Mutational analysis of a minibinder against a thioredoxin family protein

The target is a thioredoxin family protein from a Clostridiaceae bacterium.

Target sequence: MKKTVKVEVCACTRCSMVGSMEIAQDILLLQSKLDEEGELKYDIELSHISRSDLNKEGYKSPIVFVNDEMFTAADSSTIMDAIVRASKAE

Starting binder sequence: NQEQFIKFLIEMFAEAAEDMDEPEYEELAKSAIRILKKNGFSSSEIKEIEKRLEKIYEKAAKKRKKKQ

The two are predicted to dock like this:
């Protein structure tokens, strides 16, 4: 049975765009490592989304959703941990 | 994989091009190129991506000129 962990990254400011690129790269490196070890049970689906409305509400960039869980001021370690947790669910 | 990363970059830069002036966009593009080099993209792939990012900005800049 094949499942997907969706990772949606919003980078609405110049400062957060560099961090978002680094997060995206680290997610793909994580996917490659898990696949190499034979432990990748889920597809990781990376995409860009535009949610500038959240920045207007005061949420801090980068904003990342792992499935439906929202992270603000996101960093790579936090997002990678969330992906691993989501990969073990069910 | 590399295709998902390239798609992510293109989508992010398309949004950036609508709000940034040329010097800001060029600095962001340089940062992206450094990341591509670190991830083992070939010189020809990097040149192609650079051209795509440049075309994205040129298109957005033309739209802004027509509005003004």
């Amino acid at each position: 049975m094949k499942k997907t962990v969706k990772v949606e990254v919003c980078a609405c400011t110049r400062c957060s765009m560099v961090g978002s690129m680094e997060i995206a790269q680290d997610i793909l490196l994580l996917q490659s490592k898990l696949d190499e070890e034979g432990e990748l049970k889920y597809d990781i689906e990376l995409s860009h989304i535009s949610r500038s409305d959240l920045n207007k509400e005061g949420y801090k960039s980068p904003i990342v959703f792992v499935n439906d869980e929202m992270f603000t001021a996101a960093d790579s370690s936090t997002i990678m941990d969330a992906i691993v947790r989501a990969s073990k669910a069910e | 994989n590399q295709e998902q990363f390239i798609k992510f970059l293109i989508e992010m830069f398309a949004e950036a091009a609508e709000d940034m002036d040329e010097p800001e966009y060029e600095e962001l593009a340089k940062s992206a190129i450094r990341i591509l080099k670190k991830n083992g993209f070939s010189s020809s792939e990097i040149k192609e991506i650079e051209k795509r990012l440049e075309k994205i900005y040129e298109k957005a800049a033309k739209k802004r000129k027509k509005k003004q």

All structures and binding effects described here are predicted by computation, and none has been measured.

Round 1 changes the binder from E to Q at position 11, E to T at position 15, E to Q at position 24 and I to A at position 49. Predicted binding is stronger, and the variant becomes the parent sequence. In the binder's first helix, Q11 still lies against target H48, while T15 gives up the glutamate's hydrogen bonds to target H48 and S50 and meets A11. In the second helix, position 24 trades a salt bridge with target R14 for contact with M17. Position 49 has no lasting contact in either form. The pose shifts, bringing binder M12 against target A11, S20 and A24. This fuller seating may outweigh the lost polar bonds, but no single mutation can be credited.

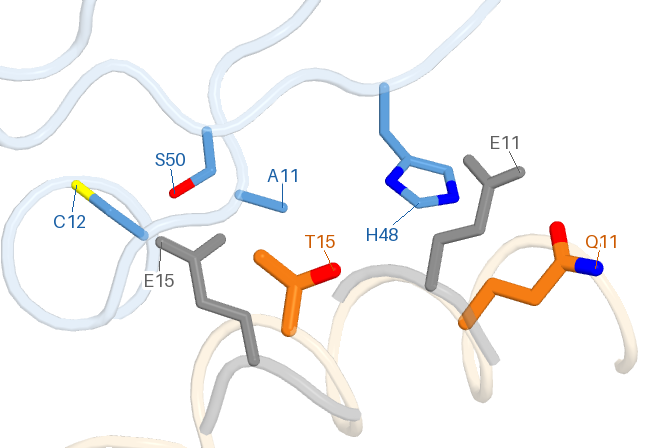
E to T at position 15 and E to Q at position 11 near target A11, C12, H48 and S50, with old side chains gray, new ones orange and target residues blue. Each close-up shows one of several predicted models, with close polar atoms joined by dashes; only those that persist from model to model count as bonds in the text.

Round 2 combines F to L at position 5 with M to A at position 20. The modelled interaction is essentially unchanged, so the parent sequence stays. Leucine covers target Q25 and L28 as phenylalanine does, and loop position 20 only grazes target T13 either way. Neither large side chain appears essential.

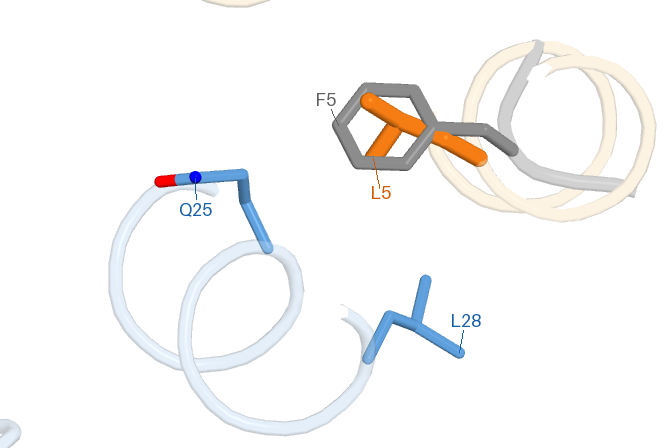
F to L at position 5, beside target Q25 and L28.

Round 3 tries F to I at position 5 and M to F at position 20, with a predicted loss. Binder I5 reaches target Q25 but not L28, F20 finds no stable partner, and binder A16 stops packing against target T13. Branching near the backbone may suit position 5 poorly, although the loop mutation could equally be responsible.

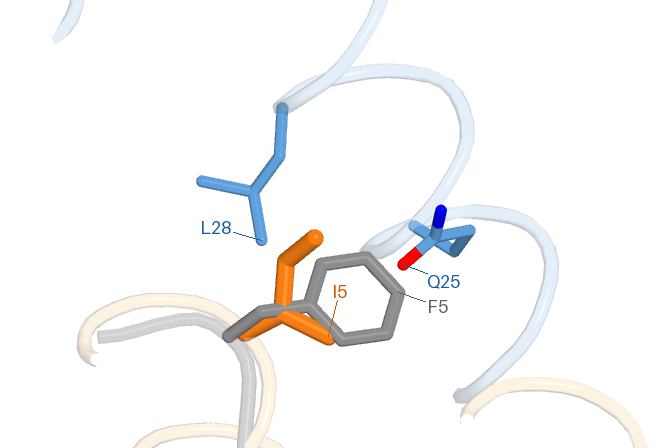
F to I at position 5, beside target Q25 and L28.

In round 4, A to L at position 16 and D to A at position 19 make predicted binding much weaker. In the parent sequence, the backbone of binder A16 hydrogen-bonds to target A11 and T13, and binder D19 also bonds to T13. The variant cannot be placed reliably, so its contacts are unknown. Leucine plausibly crowds a close backbone approach, while alanine cannot supply the aspartate's side-chain bond.

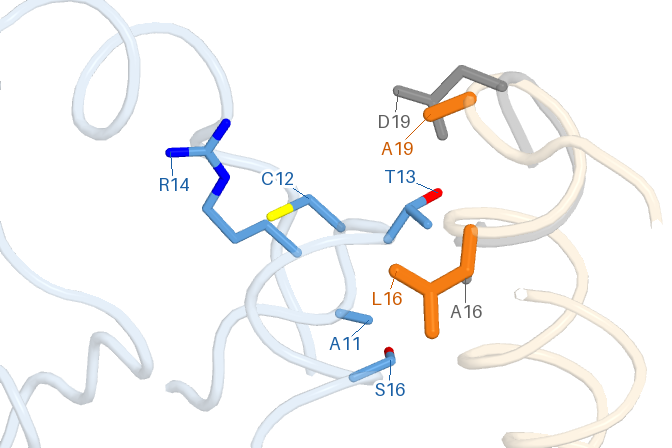
A to L at position 16 and D to A at position 19, laid onto the parent pose near target A11, T13 and S16.

Round 5 introduces L to E at position 9 and D to R at position 19. The predicted effect is strongly negative, and no dependable binding mode emerges. Binder L9 ordinarily rests on target M21, where glutamate would put a charge against a nonpolar side chain. Arginine replaces the short acidic partner of target T13 with a long basic one. Either mutation could account for the loss.

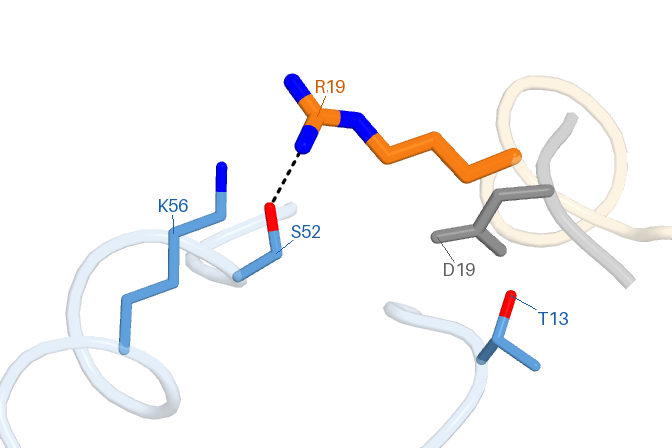
D to R at position 19, with target T13, S52 and K56.

Round 6, E to K at position 18 with S to R at position 31, gives a predicted gain, and both mutations are carried forward. Where serine only brushes target M21, binder R31 lies along target M17 and M21 and hydrogen-bonds to the backbone of S16 and M17. Arginine suits such a site, having a long aliphatic stem tipped with hydrogen-bond donors. It is the likelier contributor, since position 18 makes no persistent contact before or after.

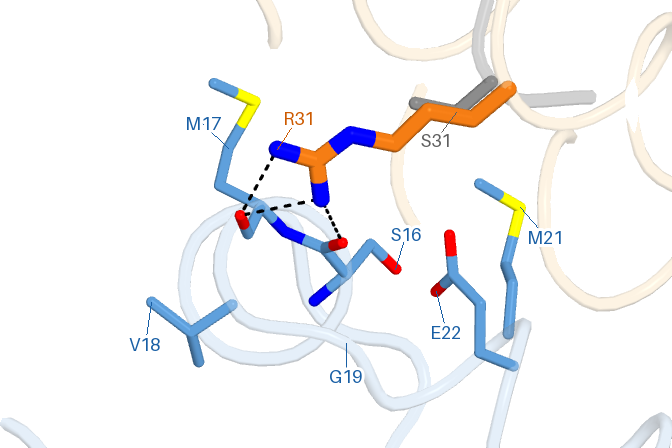
S to R at position 31, with target S16, M17, M21 and E22.

Round 7 makes the mutations L to Y at position 9 and M to I at position 20, and the modelled interaction gets much weaker. No trustworthy pose remains to inspect. Tyrosine may be too bulky for the space that leucine occupies against target M21. Binder M20 is marginal to the interface, but an effect of isoleucine on the loop cannot be excluded.

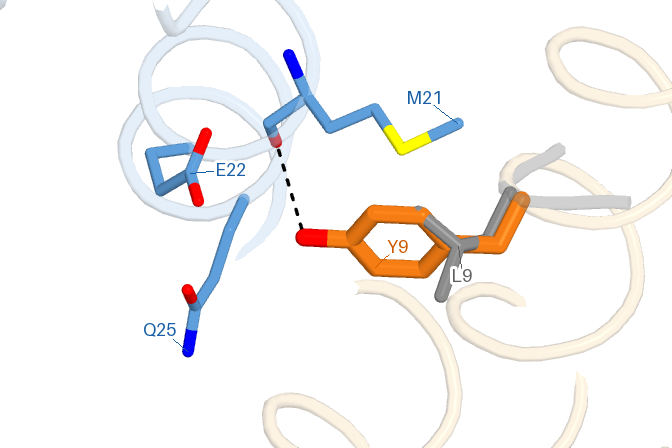
L to Y at position 9, with target M21, E22 and Q25.

Round 8 pairs Q to M at position 11 with R to N at position 31. Predicted binding is weaker. Binder M11 preserves the contact with target H48, whereas N31 loses the arginine's packing and backbone bonds and just skims target E22. Asparagine is probably too short, and a new salt bridge from binder R34 to target E22 does not appear to compensate.

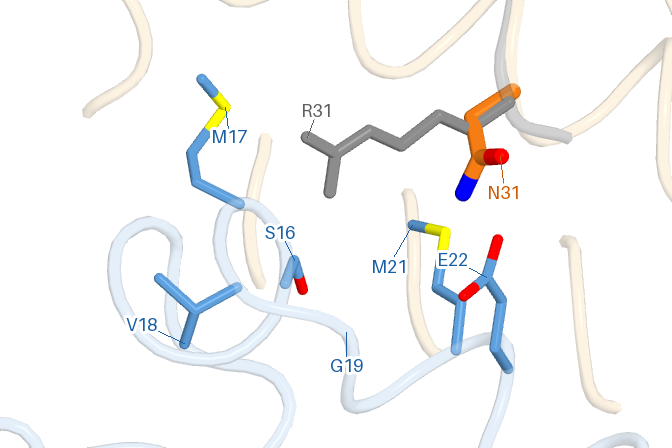
R to N at position 31, with target S16, M17, M21 and E22.

In round 9, E to I at position 27 and A to L at position 32 have a positive predicted effect, and both enter the parent sequence. Binder I27 offers target M17 a nonpolar neighbor in place of an acid. Binder L32 packs against target M21, which alanine scarcely reaches, although binder L9 loses its contact there. Better hydrophobic coverage of these methionines is a reasonable explanation.

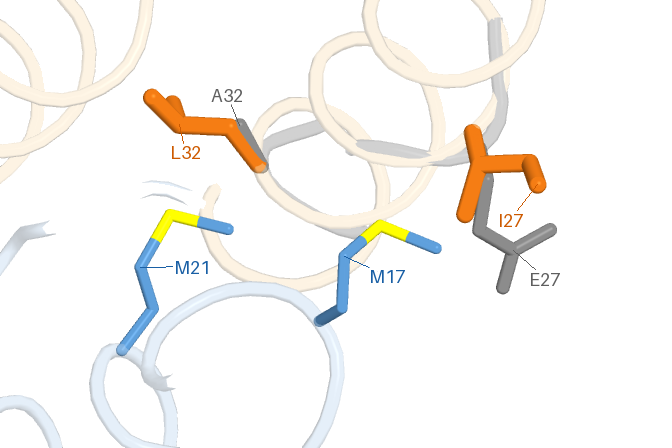
E to I at position 27 and A to L at position 32, with target M17 and M21.

Round 10 changes M to I at position 12, I to T at position 27, I to L at position 35 and N to G at position 39. The result is a predicted loss. Binder I12 retains target A11, M21 and H48 but misses S20 and A24, suggesting that methionine's reach matters. Binder T27 and L35 keep their partners, L35 adds a backbone hydrogen bond to target Q25, and position 39 stays peripheral. Threonine's polarity and glycine's low helix propensity may also contribute.

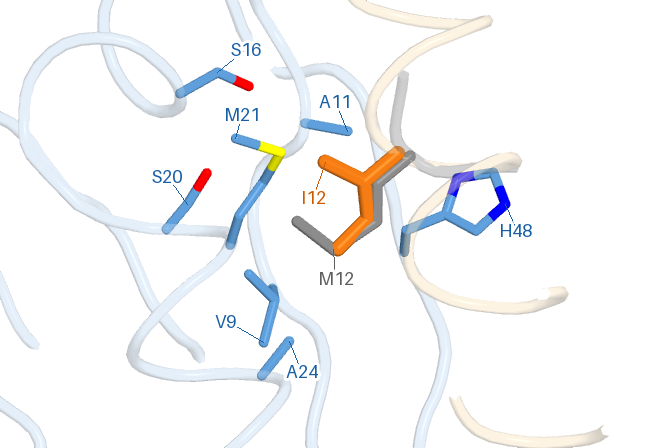
M to I at position 12, with target A11, S20, M21, A24 and H48.

Round 11 tests A to M at position 16 with R to S at position 31. The predicted loss is large, and the binder's placement becomes uncertain. As in round 4, a larger residue at position 16 may obstruct the approach to target A11 and T13. Serine is also unlikely to replace the arginine's bonds to the target backbone.

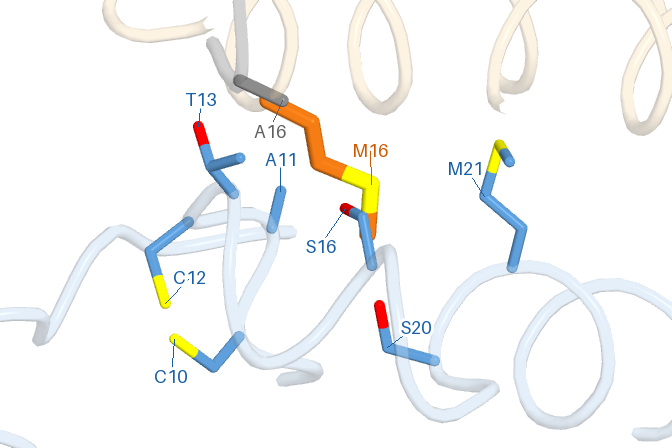
A to M at position 16, laid onto the parent pose near target A11, T13 and S16.

With F to L at position 5 and L to I at position 28 in round 12, the modelled interaction gets stronger, giving a new parent sequence. Binder I28 keeps target S16, M17 and M21 and adds T13, while L5 retains target Q25 but loses L28 and L29. Binder L9 returns to target M21, and R31 exchanges its backbone bonds for packing against target M17 and a salt bridge with E22. Because L5 was part of a neutral pair in round 2, isoleucine's shape is the more probable cause.

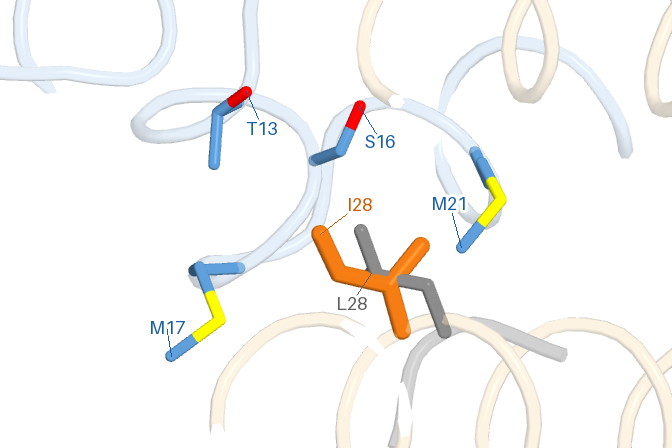
L to I at position 28, with target T13, S16, M17 and M21.

Round 13 combines F to Y at position 8, I to V at position 28, R to K at position 31 and L to Y at position 32. The predicted effect is negative. Binder Y8 gains hydrogen bonds to the backbone of target S47 and H48 but loses target L28. Binder V28 no longer reaches target T13, K31 lacks the salt bridge to target E22, and Y32 stays on target M21. The added bonds apparently fail to offset these losses.

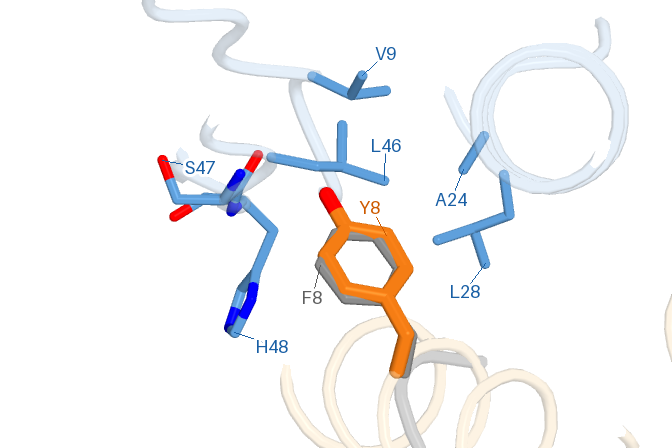
F to Y at position 8, with target A24, L28, L46, S47 and H48.

Round 14 makes the mutations I to L at position 28 and I to V at position 35, and predicted binding is much weaker. Both positions lose target M21. Binder L28 also leaves target T13, while V35 keeps target E22 and Q25. Uncovering M21 may explain why such conservative substitutions cost so much.

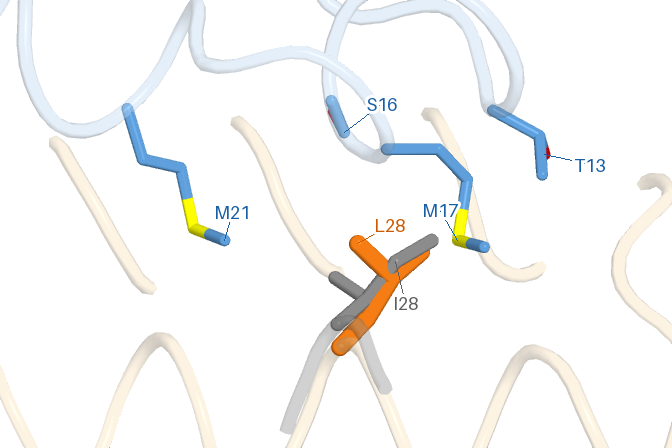
I to L at position 28, with target T13, S16, M17 and M21.

Round 15 changes F to V at position 8, Q to P at position 11, Q to M at position 24 and R to Q at position 31. The modelled interaction gets weaker. Binder V8 holds target L28 and L46 but loses A24, S47 and H48. Binder P11 hardly meets target H48 and may distort its own helix. Position 24 keeps its partners, and Q31 bonds to the backbone of target M17 without bridging to E22. Several causes are therefore plausible.

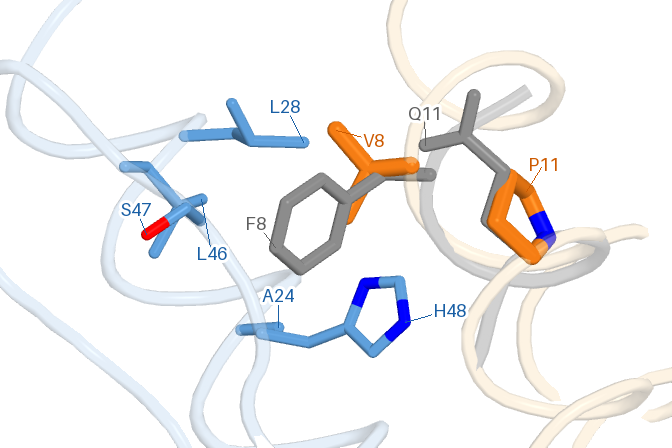
F to V at position 8 and Q to P at position 11, with target A24, L28, L46, S47 and H48.

In round 16, F to N at position 8, D to E at position 19, I to V at position 28 and I to M at position 35 produce a large predicted loss. Binder N8 hydrogen-bonds to target H48 but abandons A24, L46 and S47. Target T13 loses its hydrogen bond from position 19 and its packing from positions 16 and 28, while binder M35 keeps the isoleucine's partners. Weakening both sites at once probably explains the size of the effect.

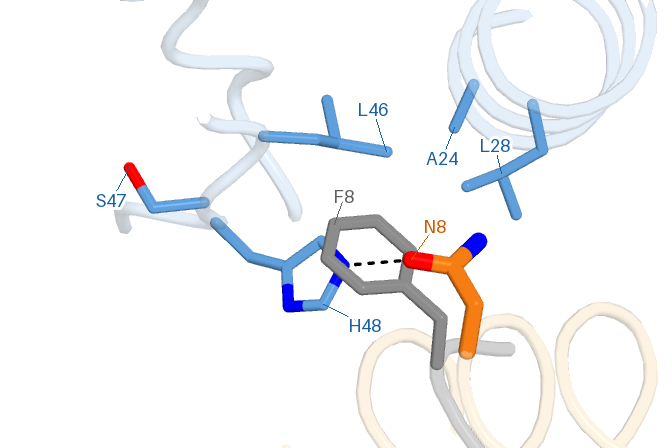
F to N at position 8, with target A24, L28, L46, S47 and H48.

Round 17 introduces F to W at position 8, T to N at position 15, A to V at position 16 and I to S at position 28. Predicted binding is much weaker, and the complex is too uncertain to assign contacts. Tryptophan may overfill the phenylalanine's site, valine may crowd target T13, and asparagine and serine may pack poorly against target A11 and the methionines, respectively.

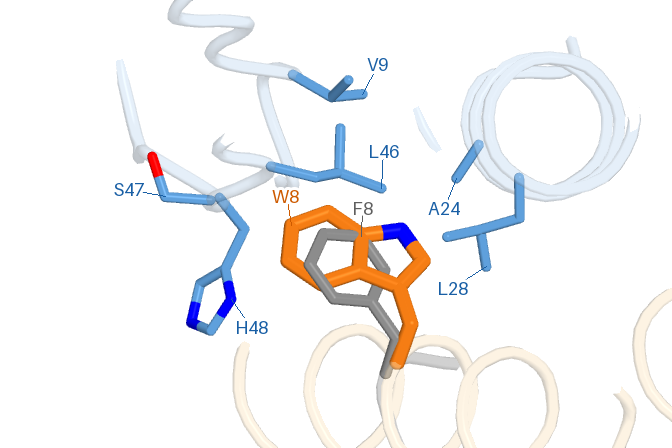
F to W at position 8, with target A24, L28, L46, S47 and H48.

Round 18 pairs M to A at position 20 with L to A at position 53. The predicted effect is neutral, and the parent sequence is retained. Position 20 remains at the fringe of target T13, and position 53, in the third helix, has no stable target contact. Binder D19 loses its bond to T13, as it does in the neutral round 2, which suggests that this bond is dispensable.

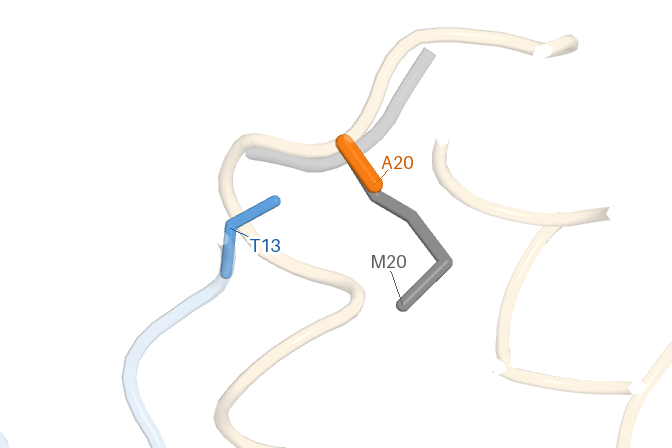
M to A at position 20, beside target T13.

The best design is the round 12 variant, which accumulates the mutations of rounds 1, 6, 9 and 12. Its predicted binding is much stronger than that of the starting binder, and its interface is modelled with confidence.

Final binder sequence: NQEQLIKFLIQMFATAAKDMDEPQYEIIAKRLIRILKKNGFSSSEIKEAEKRLEKIYEKAAKKRKKKQ

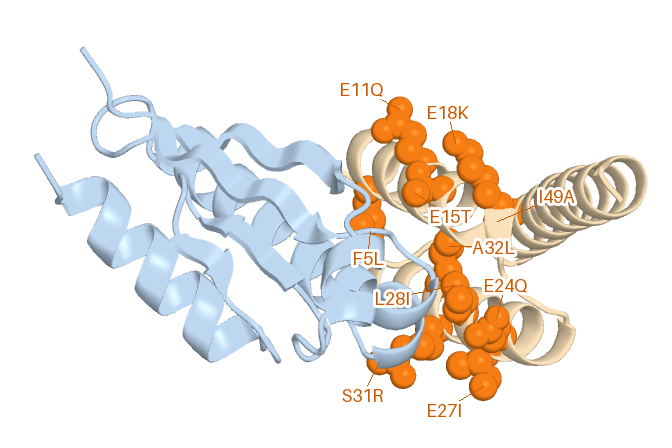
The final complex, with the target pale blue, the binder pale orange and side chains that differ from the start as orange spheres.

The predictions favor a binder that surrounds target M17 and M21 with aliphatic side chains, here L9, I27, I28, L32 and I35. Shape appears to matter as well as hydrophobicity, with isoleucine preferred at positions 28 and 35. Arginine at position 31 supplies both packing and polar reach. On the first helix, the favored residues are phenylalanine at position 8, spanning target A24, L28 and L46 to H48, a flexible methionine at position 12, and a small alanine at position 16 that lets the backbone approach target T13. The predictions disfavor bulk at position 16, charged or aromatic residues at position 9, replacement of F8 and shorter side chains at positions 28, 31 and 35, although each of these preferences is inferred from mutations made in combination.